# Mutating a minibinder against a Kordiimonas NUDIX hydrolase

The target is a NUDIX hydrolase from Kordiimonas, or possibly one domain of it. The site under study combines a helix with neighboring strands and loops, and offers both charged and nonpolar side chains.

Target sequence: MSDPKLTKRTELYAHTYLRVVEDRYDHEEEELRYLVKEDPDFSVVGAVTEGGKVLMLRQFRPGPGRFCFDMPAGMIDPGDTALETAHKELLEETGYVAAEMTLVAETYVSAYSTARKHIFLARGCTPIQAPEEEENVVAEPVLMDVEDFIALVRAEPIIDLDCALILADSLGHKLF

Starting sequence of the 79-residue binder: MEEIKKLVREYIKLAAEFLKKAKNEEQRESIVDKLIKFLETAKGAKKVEGNPEEVETAIVALKVVKRLLPKRKNKLLKQ

Predicted starting complex, target first:
Amino acid sequence: MSDPKLTKRTELYAHTYLRVVEDRYDHEEEELRYLVKEDPDFSVVGAVTEGGKVLMLRQFRPGPGRFCFDMPAGMIDPGDTALETAHKELLEETGYVAAEMTLVAETYVSAYSTARKHIFLARGCTPIQAPEEEENVVAEPVLMDVEDFIALVRAEPIIDLDCALILADSLGHKLF
Amino acid sequence: MEEIKKLVREYIKLAAEFLKKAKNEEQRESIVDKLIKFLETAKGAKKVEGNPEEVETAIVALKVVKRLLPKRKNKLLKQ
Repeated sequence: MSDPKLTKRTELYAHTYLRVVEDRYDHEEEELRYLVKEDPDFSVVGAVTEGGKVLMLRQFRPGPGRFCFDMPAGMIDPGDTALETAHKELLEETGYVAAEMTLVAETYVSAYSTARKHIFLARGCTPIQAPEEEENVVAEPVLMDVEDFIALVRAEPIIDLDCALILADSLGHKLF
Repeated sequence: MEEIKKLVREYIKLAAEFLKKAKNEEQRESIVDKLIKFLETAKGAKKVEGNPEEVETAIVALKVVKRLLPKRKNKLLKQ
């Protein structure tokens, strides 16, 4: 069974961080139509410090409408690689530099988004500066012992659960 | 192989200590440039074969640090 072929993409809405298109496909003499979020790919980082703690964020997320625990992450700018973005977002959001940064998975974010998520594990993370402040971002880094991180993952909905589960597995904890 | 991993980790830890103690952005940039040059030299010296990926990721990390240092604070000298 071959993939439907994209025949037309029409922009319906465009703003700095939100772009919605209508995509038309031909499939076996039928026309399919979808609303699609046209998102850039992004990198997300499961980080462990040189001291063995898990490095996360506590960040207000407007979708959930509450503070959530999540992982350092950011959109990949044109011309940047997923690896460069992983290092950049870790540094900007937490002030840490990683000694090791390994791509461990790629996944789709949503069936109706173009974005792929590039999941990295970072080790030997060491602080070199304060996190950067950014307009419309309310966030702070949080260091957790591994046991507290595992308890968090079991107890609460978190952003980027896939990254959190991969990190937990890498630390010897298979949660599900 | 494991020796190069230890070297890279120790250099990142040392870099972090120097960067925290740097008095201005010119000193921070100088520290970062020297560390990048050292790692690029070590990468090319064949003493680190078997682990070029680990050295490369540290180089990328430091280049990202360098990219962000002067851009946020303007190119004008700070007092």

All structures and effects on binding described here are computed, not measured. The starting design has no reliably predicted position on the target. Each variant adds one mutation to the incumbent, the best design so far, and is compared with it.

## V65->F

V65->F, in the binder's third helix, is predicted to impair binding. Neither valine nor the larger, aromatic phenylalanine yields a trustworthy model of the complex, so no contact explains the decline. The starting design remains the incumbent.

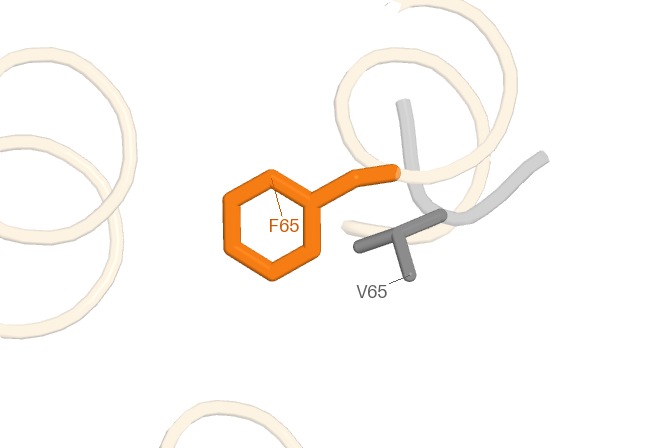
V65->F with the old binder laid onto the new pose, the old side chain gray and the new one orange; target residues, blue in the close-ups, are too distant to appear here. Throughout, dashed lines are the polar contacts of just the one model drawn; a bond that most other predictions lack is treated as absent in the text.

## I4->V

Predicted binding is essentially unchanged by I4->V, in the binder's first helix. The side chain loses a carbon while staying branched and nonpolar, and the binder's placement stays uncertain. The mutation is not kept.

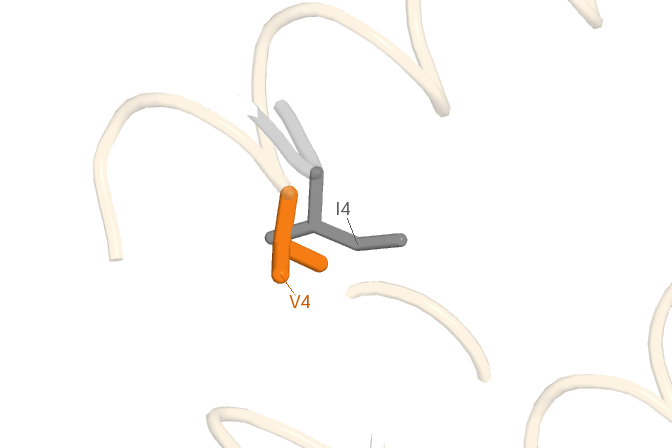
I4->V, with no target residue near enough to be drawn.

## V8->L

The first-helix mutation V8->L is predicted to impair binding. Leucine is longer than valine and generally suits helices, but neither version docks convincingly, leaving the cause unclear. V8 stays.

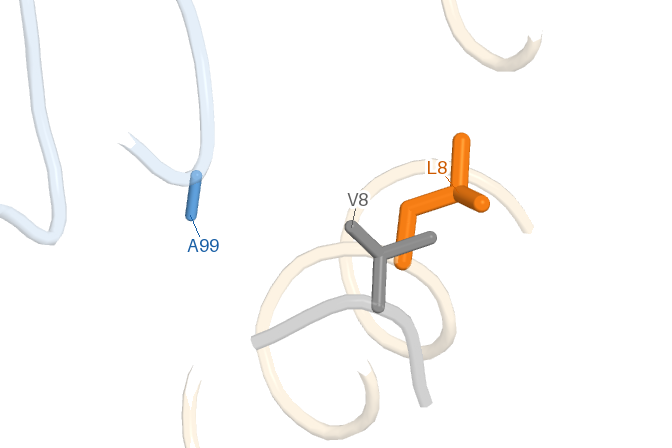
V8->L shown with target A99.

## R9->H

R9->H, also in the first helix, is predicted to improve binding greatly. With arginine there is no dependable pose. With histidine a defined interface appears, in which binder H9 hydrogen-bonds to target E50 and E100 and rests against A99, E100 and R123.

The compact imidazole ring may suit this spot because it offers both polar nitrogens and a flat packing surface. Arginine could also pair with glutamates, but it is longer and might bring its positive charge close to target R123. This variant becomes the incumbent.

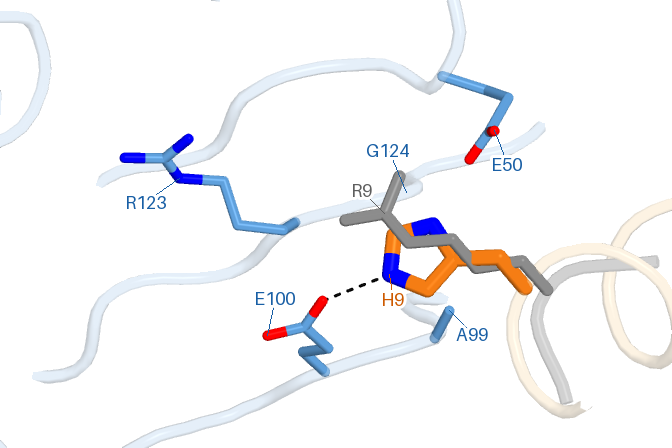
R9->H among target E50, A99, E100, R123 and G124.

## T57->N

In the third helix, T57->N is predicted to improve binding. The threonine hydrogen-bonds to target H87. Asparagine keeps that bond, adds one to the backbone of target A99 and lies against M101. Its amide reaches farther than the threonine hydroxyl and can both donate and accept, which plausibly lets it link the target's helix and strand. N57 joins H9 in the incumbent.

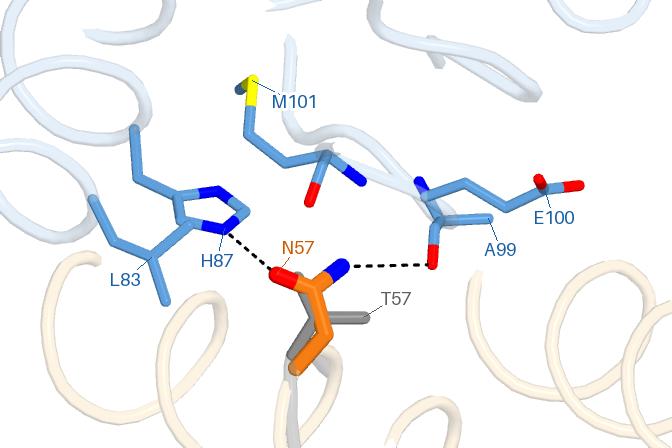
T57->N with target L83, H87, A99, E100 and M101.

## K5->L

K5->L, near the start of the first helix, is predicted to impair binding severely. Binder K5 forms a salt bridge with target E100, whereas leucine can only lean against that glutamate. A new contact between binder L19 and target I128 does not make up the difference. The likely cost is the loss of a positive partner for an acidic residue, and K5 is retained.

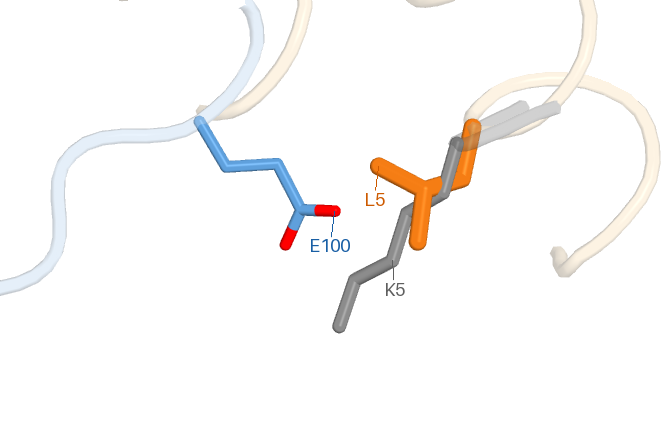
K5->L beside target E100.

## K5->G

At the same position, K5->G is also predicted to impair binding sharply. The lysine's salt bridge to target E100 is gone, and the binder no longer has a reliable placement. Glycine may loosen the helix as well, but the poor result with helix-friendly leucine points to the missing charge as a shared cause. The incumbent stands.

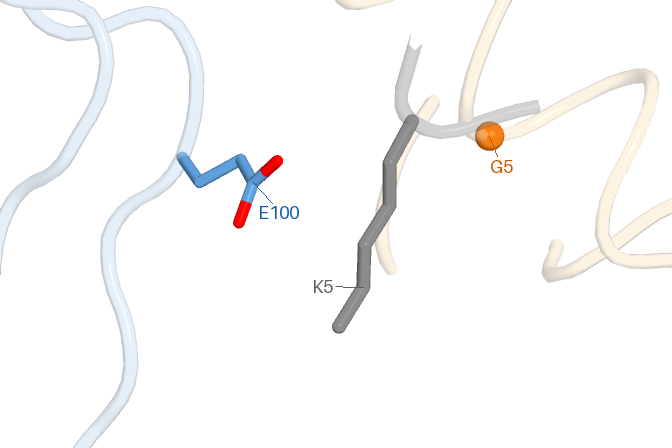
K5->G shown with target E100.

## H9->M

Replacing the first-helix histidine, H9->M, is predicted to impair binding heavily. Binder H9 hydrogen-bonds to target E50 and E100 while nestling against them, A99 and R123; with methionine, the pose becomes uncertain. Methionine has similar bulk but cannot donate those bonds, suggesting that filling the space is not enough. H9 stays.

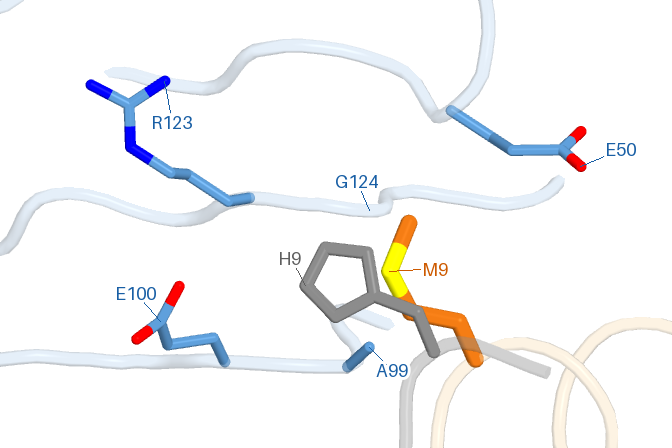
H9->M among target E50, A99, E100, R123 and G124.

## I12->Y

I12->Y, one turn farther along the first helix, is predicted to impair binding by a wide margin. Isoleucine makes a nonpolar contact with target A99, while the tyrosine variant has no credible docked model. A long aromatic side chain may not fit where the helix lies close to the target's strand. The mutation is discarded.

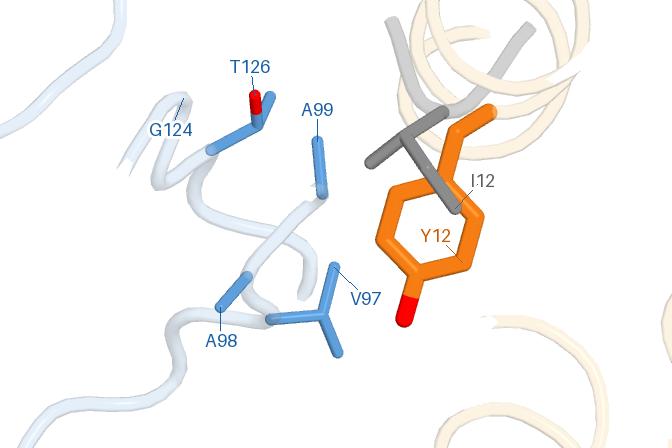
I12->Y with target V97, A98, A99, G124 and T126.

## H9->S

The mutation H9->S is predicted to impair binding strongly. Histidine's hydrogen bonds to target E50 and E100, and its packing around A99 and R123, give way to an unresolved pose. Serine can donate a hydrogen bond but is probably too short to span the glutamates. Taken with arginine and methionine, this suggests that the position needs histidine's combination of reach, shape and polarity. The incumbent keeps it.

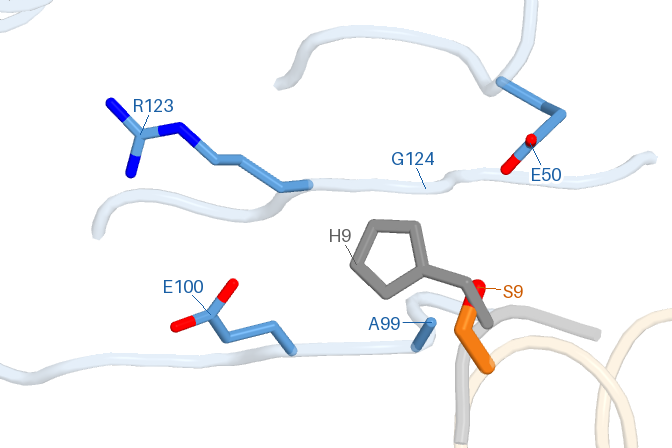
H9->S among target E50, A99, E100, R123 and G124.

## A16->W

For A16->W, in the first helix, the prediction is greatly impaired binding. The alanine methyl group sits against target T126, and with tryptophan no dependable complex emerges. Where so small a side chain already reaches the target, an indole ring probably pushes the partners apart. A16 is retained.

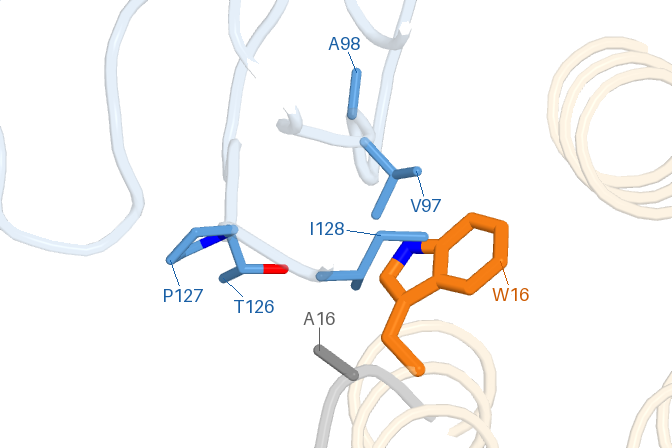
A16->W with target V97, A98, T126, P127 and I128.

## V64->F

V64->F, in the third helix, is predicted to impair binding substantially. Valine fits against H87 and K88 on the target's helix, but phenylalanine leaves the binder without a settled position. The ring may be too large for the gap between the helices. The incumbent is unchanged.

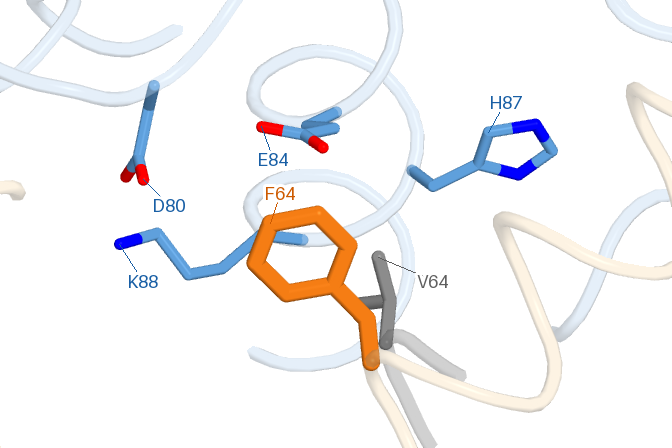
V64->F facing target D80, E84, H87 and K88.

## K13->R

K13->R, in the first helix, leaves predicted binding about the same. Lysine lies against target E50, whereas arginine only grazes T126. Binder E10 also ceases to sit near the like-charged target E50. The lost packing and the eased repulsion may offset each other, or both may matter little. K13 stays.

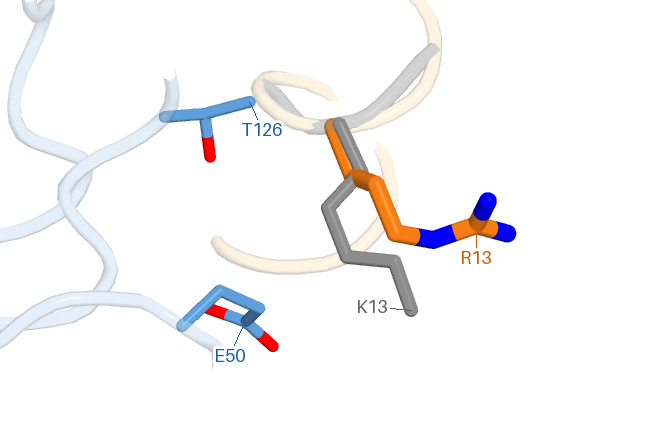
K13->R with target E50 and T126.

## P70->Q

P70->Q, late in the third helix, is predicted to improve binding. Neither proline nor glutamine touches the target consistently, so the effect appears indirect. Binder L68 shifts from target K88 and E92 toward E132, binder R72 gains a hydrogen bond to target Q129, and binder I12 now contacts target V97.

Proline lacks the backbone NH that a regular helix needs. Glutamine restores it and may let this end of the helix settle into a better position. The variant becomes the incumbent, carrying H9, N57 and Q70.

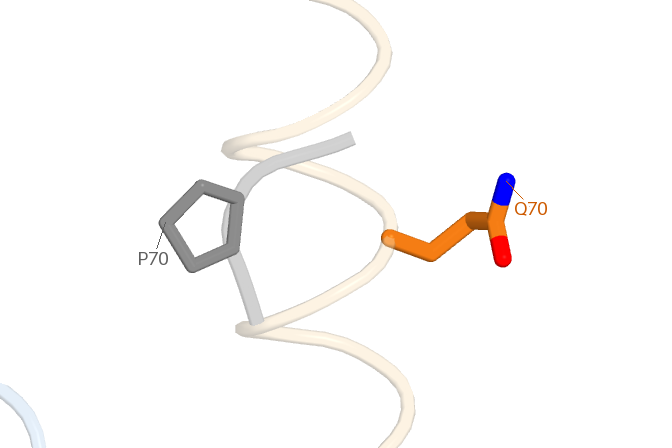
P70->Q with the old binder laid onto the new pose and no target residue close enough to be drawn.

## D33->N

D33->N, in the binder's second helix, has no appreciable effect on predicted binding. Neither residue makes a lasting contact with the target, consistent with this charge contributing little to the interface. The mutation is not carried forward.

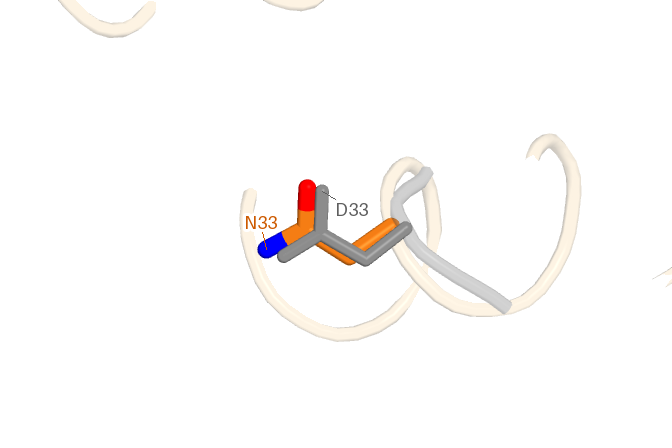
D33->N, with no target residue near enough to be drawn.

## The resulting design

The best design overall combines R9->H, T57->N and P70->Q. It is predicted to bind far better than the starting design, and its interface is modelled with confidence.

Final sequence: MEEIKKLVHEYIKLAAEFLKKAKNEEQRESIVDKLIKFLETAKGAKKVEGNPEEVENAIVALKVVKRLLQKRKNKLLKQ

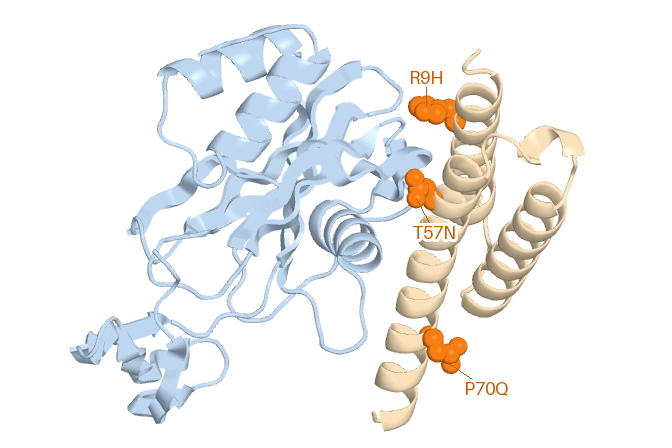
The whole final complex, with the target pale blue, the binder pale orange and the side chains that differ from the start as orange spheres.

## What the target wants from a binder

The predictions favor a binder whose first helix follows the target's strands and whose third helix lies along the target's helix. Histidine at binder position 9, bonding to target E50 and E100, is the best-supported requirement. Lysine is favored at binder position 5, although in the final model it packs against target E100 without the earlier salt bridge. Binder V8, I12 and A16 provide modest-sized nonpolar side chains against target A99, V97 and T126.

On the third helix, asparagine is favored at position 57, where it ends up hydrogen-bonded to the backbone of target M101. Binder V60, A61 and V64 gather around target H87, while binder V65 and L68 cover target L91. Positive side chains meet the surrounding acids: binder R67 pairs with target D80 and E84, K71 with E92, and R72 with E132. These pairings are modelled but untested by mutation.

The predictions argue against bulky aromatics at binder positions 12, 16 and 64, against removing the charge at 5 or replacing histidine at 9, and against proline at 70, even though that residue makes no steady contact with the target.